# A nanobody against a DUF4174 domain-containing protein

The target was a DUF4174 domain-containing protein from *Pareuzebyella sediminis*.

Target sequence: MKSLPMLFLLVFCPLFTIKAQTWDDYQWKNRILILRDHSLEAKKLNGQLKVLQSNEKALKERDLLLFLIVNDGVYKPDGTKSPLSLEDSQSRWNYQTDFTGLLLIGKDGGVKLKRDFIVKPAEIFELIDGMPMRKAEMRNSKSD

Starting nanobody, numbered sequentially along the chain: EVQLVESGGGLVQAGGSLRLSCVASGITIEGDLLAWYRQPPGNERDWVATIYDDYTAYADSVKGRFTVSRDNAKNTLYLQMNSLEPEDTATYYCWDLENDIWGQGTLVTVSS

This is the structural model for those sequences.
């Protein structure tokens, strides 16, 4: 009996796992600007968003991503819901459920600013531009 | 009494211009976030423009045609509307965020 039925290479087809999007995906890539309020219709959140709207180029130059965090989840500025975790953001950046205002998260994942609405865009940009990593970015960009 | 009063609305032909005014009384608008909204006939109220200190923002539909400004000495918010189109027909409202008050509105009709 020539049973060599073990031309079985155990061909393991690896199962591809779908990775959930997390706040860690942005660390060392982006700064994050969070507008926290109770709902997308909140007046101060929308006022702050409008004030930032005329500064889109300045946001992009600083790798700054904008997120709206409201009681039912995380949203992009265009109103689309993000799969990012609201609960993870609270524990990660140590803000209470009743907090409303603005958070600036550095590329290192640390909280750099926590303020009530409305914060001037110039104040945010000047704070970022004073950071060592930002100064290095500006030197490298200029040499390009 | 605290109020905002809009004026300057009216009938204008397409391509024309209007300047709206919003006069505040009983409050000082300096340092406040101020906005213009509009409500087209049979539609919801839509955001038009915002001013906060020297920062301005505009809805895409009006960008380049409308200019928001203010005169703190006159306690007045302005909206300069140029190159008007029939879709700009609406009742225009001013709004003060800090005090959460609206004006009564001024009607703008743009005819073709």
């Amino acid at each position: 009996m020539k049973s060599l039925p073990m031309l079985f290479l155990l061909v393991f087809c690896p199962l591809f796992t779908i990775k959930a999007q997390t706040w860690d995906d942005y660390q060392w890539k982006n700064r994050i600007l969070i507008l926290r309020d109770h709902s997308l219709e909140a007046k101060k959140l929308n006022g702050q968003l409008k004030v930032l709207q005329s500064n889109e180029k300045a946001l992009k130059e600083r790798d700054l991503l904008l997120f709206l965090i409201v009681n039912d989840g995380v949203y992009k500025p265009d109103g689309t819901k993000s799969p990012l975790s609201l609960e993870d953001s609270q524990s990660r950046w140590n803000y209470q459920t009743d907090f409303t205002g603005l958070l600036l998260i550095g590329k290192d994942g640390g909280v750099k600013l926590k303020r009530d609405f409305i914060v001037k865009p110039a104040e945010i940009f000047e704070l970022i531009d004073g950071m060592p990593m930002r100064k290095a970015e500006m030197r490298n960009s200029k040499s390009d | 009494e605290v109020q905002l009063v809009e004026s300057g609305g009216g009938l204008v032909q397409a391509g024309g211009s209007l300047r709206l005014s919003c006069v505040a009384s009983g409050i000082t608008i300096e340092g406040d976030l101020l906005a213009w909204y509009r409500q087209p006939p049979g539609n919801e109220r839509d955001w038009v423009a915002t001013i906060y200190d020297d920062y301005t923002a505009y809805a895409d539909s009006v960008k380049g045609r409308f200019t928001v400004s203010r005169d703190n000495a006159k306690n007045t918010l302005y909206l300069q509307m140029n190159s008007l189109e029939p879709e700009d027909t609406a009742t225009y409202y001013c709004w003060d965020l800090e005090n959460d008050i609206w004006g009564q509105g001024t009607l703008v009709t743009v005819s073709s």

Nothing was measured: all structures and effects on binding are computed predictions.

## Y58F and L97I

The first variant combined Y58F and L97I, and predicted binding was much weaker. The binder's Leu97, in CDR3, had rested against target Lys43, Lys44 and Ile118, whereas Tyr58 in CDR2 only grazed target Gln53. The variant could not be placed reliably on the target. Isoleucine branches closer to the backbone and may have fitted poorly, but the two edits were not separated.

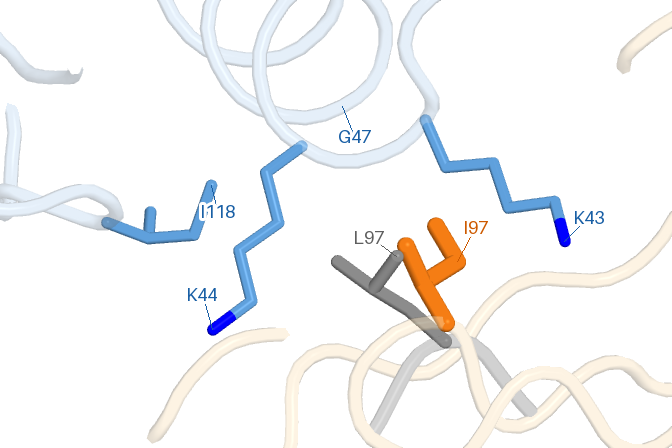
L97I beside target Lys43, Lys44 and Ile118, with the old side chain gray, the new one orange and target residues blue. Throughout, dashed lines are the polar contacts of just the one model drawn; the description keeps to bonds found in a majority of the models.

## E30S and Y55D

With E30S and Y55D, the design ranked far lower and had no dependable pose. The binder's Glu30, in CDR1, had made no lasting contact. Its Tyr55, in CDR2, had lain against target Val51, Lys120 and Pro121 and hydrogen-bonded to the backbone of Ala122. Aspartate has neither that reach nor that nonpolar surface, making it the likelier cause.

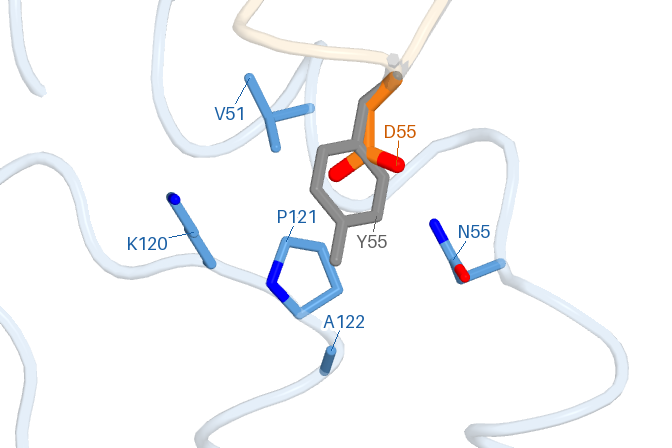
Y55D, laid onto the earlier pose, near target Val51, Pro121 and Ala122.

## D53W and T56R

The CDR2 edits D53W and T56R strengthened predicted binding. The binder's Asp53 had formed a salt bridge with target Lys120; tryptophan packed against that lysine instead, plausibly using its hydrocarbon stem. The binder's Tyr52 also gained contact with Lys120 and a hydrogen bond to the backbone of target Ile118. Arg56, like the threonine before it, merely brushed target Ser54. The contacts point toward Trp53, though it was not tested alone. Both edits were carried forward.

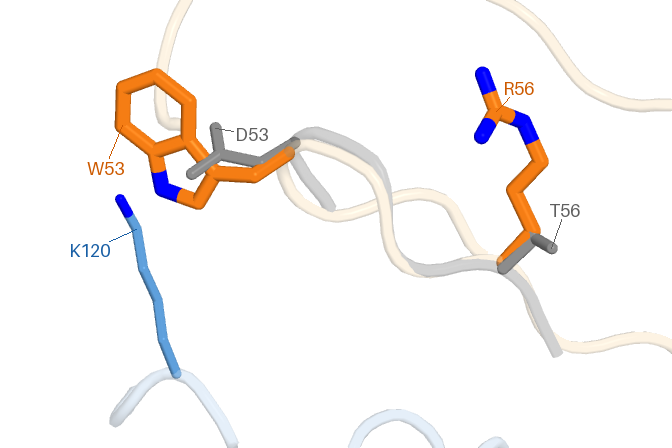
D53W and T56R, shown with target Lys120.

## Y52F and Y55M

The modelled interface deteriorated sharply with Y52F and Y55M. The binder's Phe52 still met target Val51, Ile118 and Lys120 but, lacking a hydroxyl, lost the hydrogen bond to Ile118. Met55 kept only target Pro121, giving up Val51, Asn55, Lys120 and the bond to Ala122. The binder's Ala57 also lost contact with target Lys50. Nonpolar bulk alone apparently could not replace this pair of tyrosines.

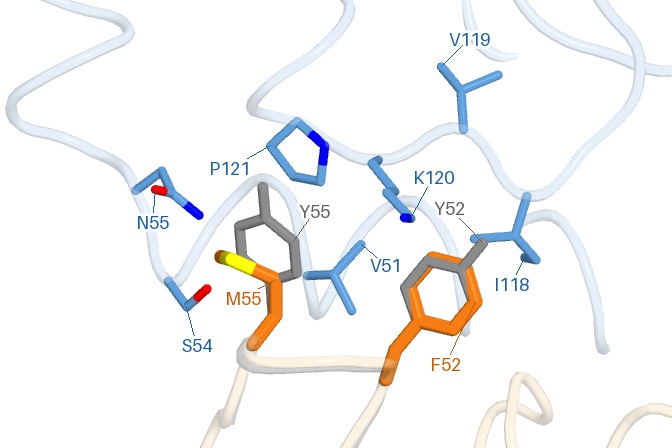
Y52F and Y55M among target Val51, Ile118, Lys120 and Pro121.

## L33M and Y55R

Pairing L33M with Y55R had a strongly negative predicted effect, leaving the binding geometry uncertain. The binder's Leu33, in CDR1, had sat against target Gly47 and Ile118, and methionine is longer and more flexible. Arginine removed the Tyr55 ring and introduced positive charge near target Lys120. Either edit could have been responsible.

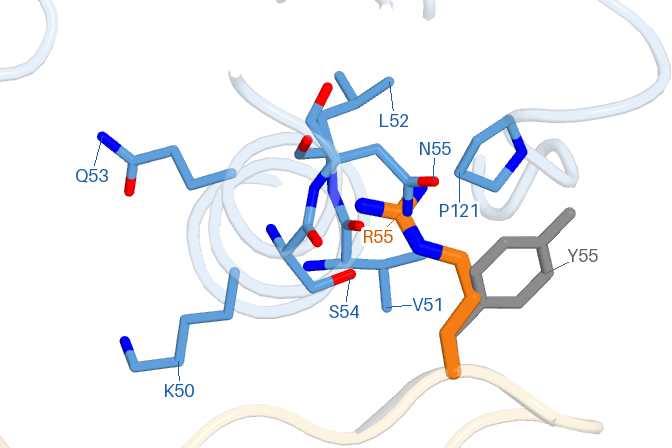
Y55R, superposed on the earlier pose, near target Val51, Asn55 and Pro121.

## W53D and Y55F

The variant carrying W53D and Y55F ranked far below the best design so far, with no trustworthy pose. Binder position 53 lost the indole that had covered target Lys120. Phe55 retained a ring but had no hydroxyl to offer the target's Ala122 backbone. That bond may matter, although the simultaneous reversion obscured its contribution.

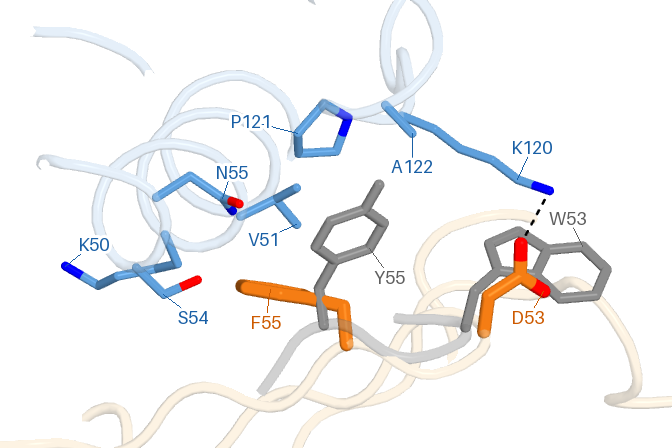
Y55F and W53D near target Val51, Lys120, Pro121 and Ala122.

## R56H and D100W

Predicted binding fell steeply with R56H and D100W, and no convincing complex emerged. The binder's Arg56 had hardly engaged the target, but Asp100 in CDR3 had packed against target Lys43 and formed a salt bridge with it. Tryptophan removed the complementary charge and added considerable bulk.

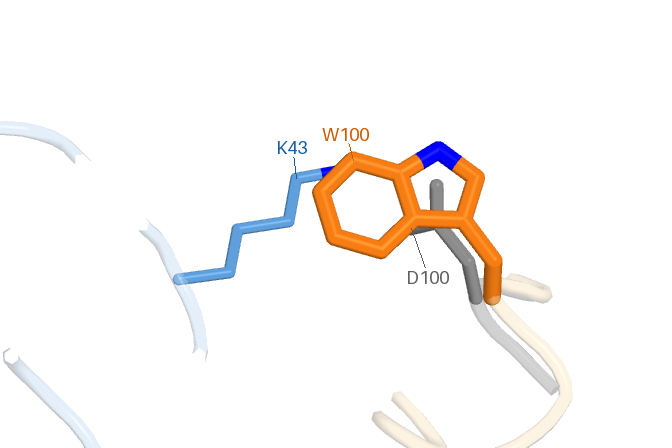
D100W, overlaid on the earlier pose, beside target Lys43.

## R56L and D100Q

R56L with D100Q was likewise far inferior in the prediction, and its placement was unresolved. Glutamine at binder position 100 could still form hydrogen bonds, but no salt bridge with target Lys43. Taken with the preceding variant, this suggested a need for the negative charge, though both variants also removed a positive charge at binder position 56.

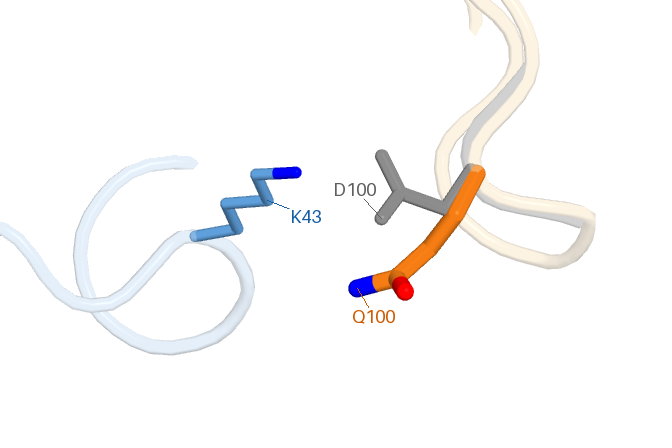
D100Q, set onto the earlier pose, beside target Lys43.

## R56K and A57S

With R56K and A57S, the modelled interface improved. The binder's Lys56 remained at the fringe of target Ser54. Ala57 had simply touched target Lys50, whereas Ser57 hydrogen-bonded to that residue's backbone and packed against Ser54. A small hydroxyl-bearing side chain seemed to suit this helical surface, although its effect was not isolated. Both edits were kept in the new best design so far.

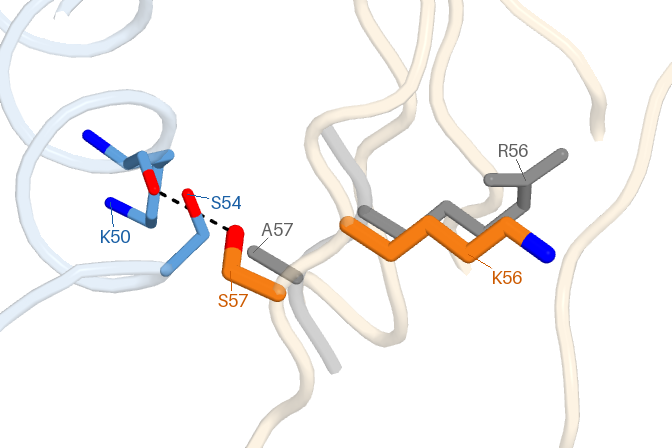
A57S and R56K with target Lys50 and Ser54.

## T50K and L97F

Introducing T50K and L97F made predicted binding much weaker and the pose unreliable. The binder's Thr50, in CDR2, had touched the target's Lys50, so the edit risked bringing like charges together. Phenylalanine may also have crowded the space that the binder's Leu97 occupied against target Lys43 and Ile118.

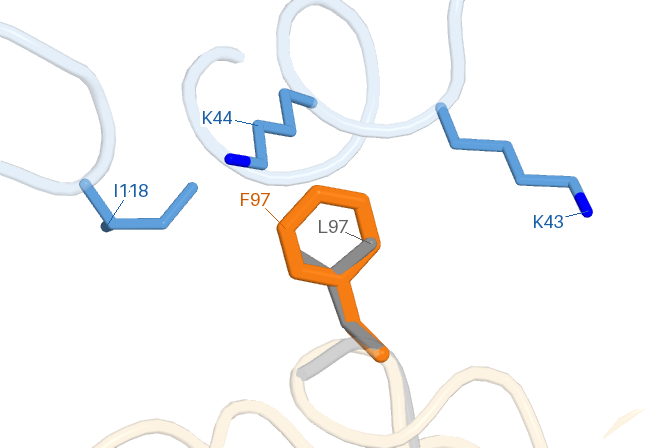
L97F, laid onto the earlier pose, near target Lys43, Lys44 and Ile118.

## Y52F and L97N

Y52F together with L97N ranked far lower, and the model settled on no clear arrangement. The binder lost the Tyr52 hydroxyl, the presumed partner of the target's Ile118 backbone, while a polar amide replaced the leucine beside that same residue. Both edits may therefore have loosened the hold on Ile118.

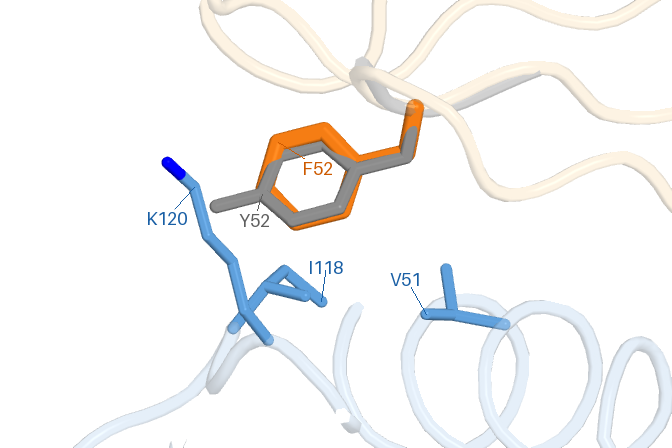
Y52F, superposed on the earlier pose, with target Val51, Ile118 and Lys120.

## S57W and L97F

The predicted effect of S57W and L97F was heavily negative, with no credible pose. Tryptophan removed the binder's Ser57 hydroxyl and probably needed more room than target Lys50 and Ser54 allowed. Phe97 had already appeared in a much weaker variant, so the loss could not be assigned to Trp57 alone.

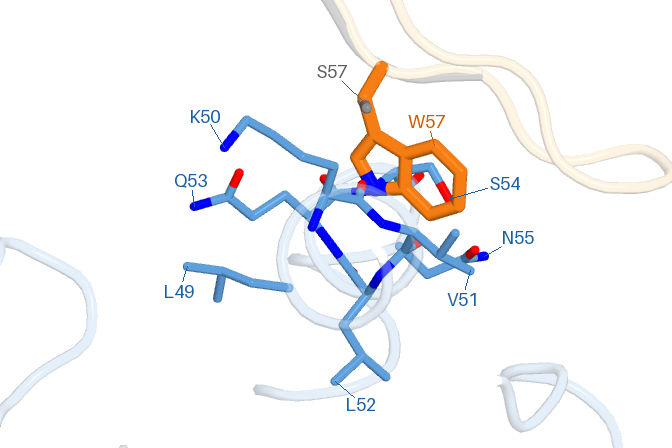
S57W, overlaid on the earlier pose, near target Lys50, Gln53 and Ser54.

## Y55E and K56T

Combining Y55E with K56T gave a far inferior prediction and an ill-defined complex. Threonine at binder position 56 had been tolerated in the starting design, which directed suspicion toward Glu55. Despite the nearby target Lys120, negative charge seemed a poor exchange for the tyrosine's packing and backbone hydrogen bond.

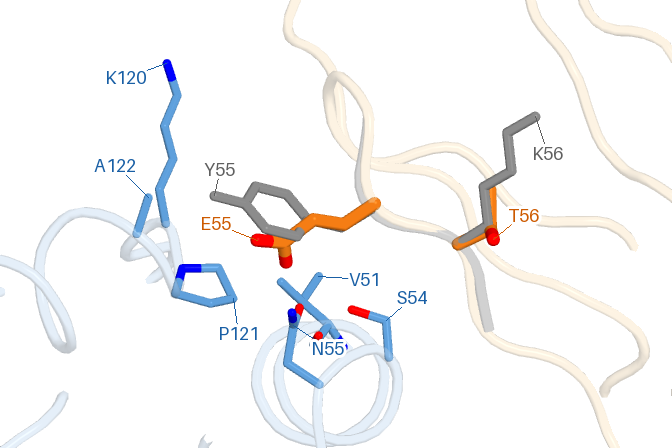
Y55E and K56T, set onto the earlier pose, near target Ser54, Lys120 and Ala122.

## W53D and S57A

Under the reversions W53D and S57A, the modelled interface deteriorated badly. The binder gave up the indole against target Lys120 and the hydroxyl near target Lys50, and could no longer be positioned with confidence. The loss was consistent with those groups being useful. However, this variant differed from the start only by Lys56, and the contacts did not explain why its pose was so uncertain.

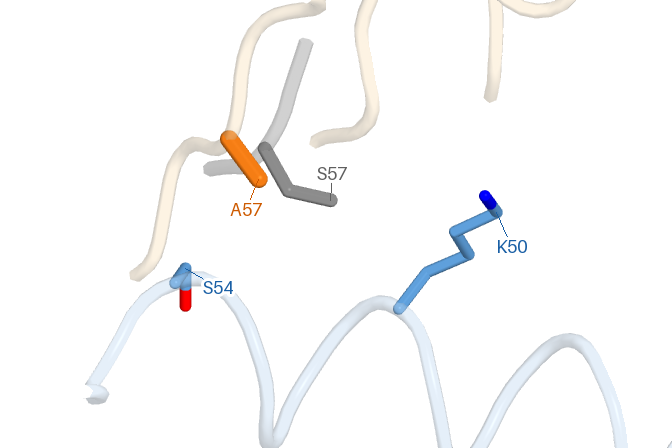
S57A beside target Lys50 and Ser54.

## Y55D and K56R

For Y55D with K56R, predicted binding was much weaker. The binder's Asp55 still touched target Val51 and Pro121 and hydrogen-bonded to target Asn55, but lost Lys120 and the bond to Ala122. The binder's Ser57 also lost its packing against target Ser54, while Arg56 stayed peripheral. The new hydrogen bond apparently did not compensate for the missing tyrosine.

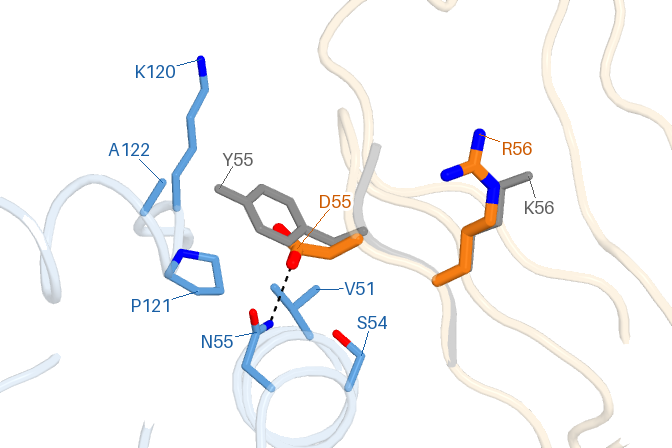
Y55D and K56R near target Val51, Asn55, Pro121 and Ala122.

## The final design

The best design overall carried D53W, T56K and A57S. It ranked far higher than the start, and its interface was predicted with confidence.

Final sequence: EVQLVESGGGLVQAGGSLRLSCVASGITIEGDLLAWYRQPPGNERDWVATIYWDYKSYADSVKGRFTVSRDNAKNTLYLQMNSLEPEDTATYYCWDLENDIWGQGTLVTVSS

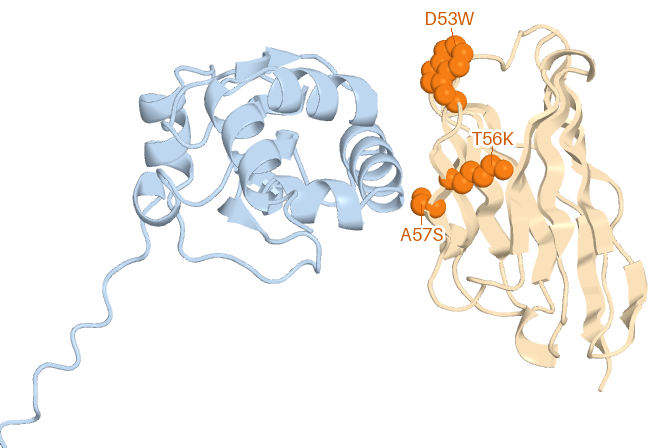
The final complex, with the target pale blue, the binder pale orange and side chains that differ from the start as orange spheres.

## What the predictions favor

Because every variant paired two edits, preferences at single positions remain inferences.

The predictions favor a CDR2 that combines aromatic packing with hydrogen bonds to the target's backbone. Binder Tyr52 and Tyr55 covered target Val51 and Lys120 while bonding to Ile118 and Ala122, respectively, and every variant replacing either ranked far lower. The better designs had tryptophan at binder position 53, against target Lys120, and the best added a small polar serine at 57, bonded to target Lys50. Binder position 56 made little contact and held lysine or arginine in the improved designs.

In CDR3, the predictions favor Leu97 against target Lys43 and Ile118, and a negatively charged Asp100 paired with Lys43. The binder's Leu33 on target Gly47, Trp47 and Thr50 on target Lys50, and Trp95 on target Lys43 completed the interface, although neither tryptophan was varied.

On the binder, the predictions argue against losing either tyrosine's hydroxyl, neutralizing position 100, changing the shape or polarity of Leu97, adding bulk at 57, or placing positive charge at 50 or 55.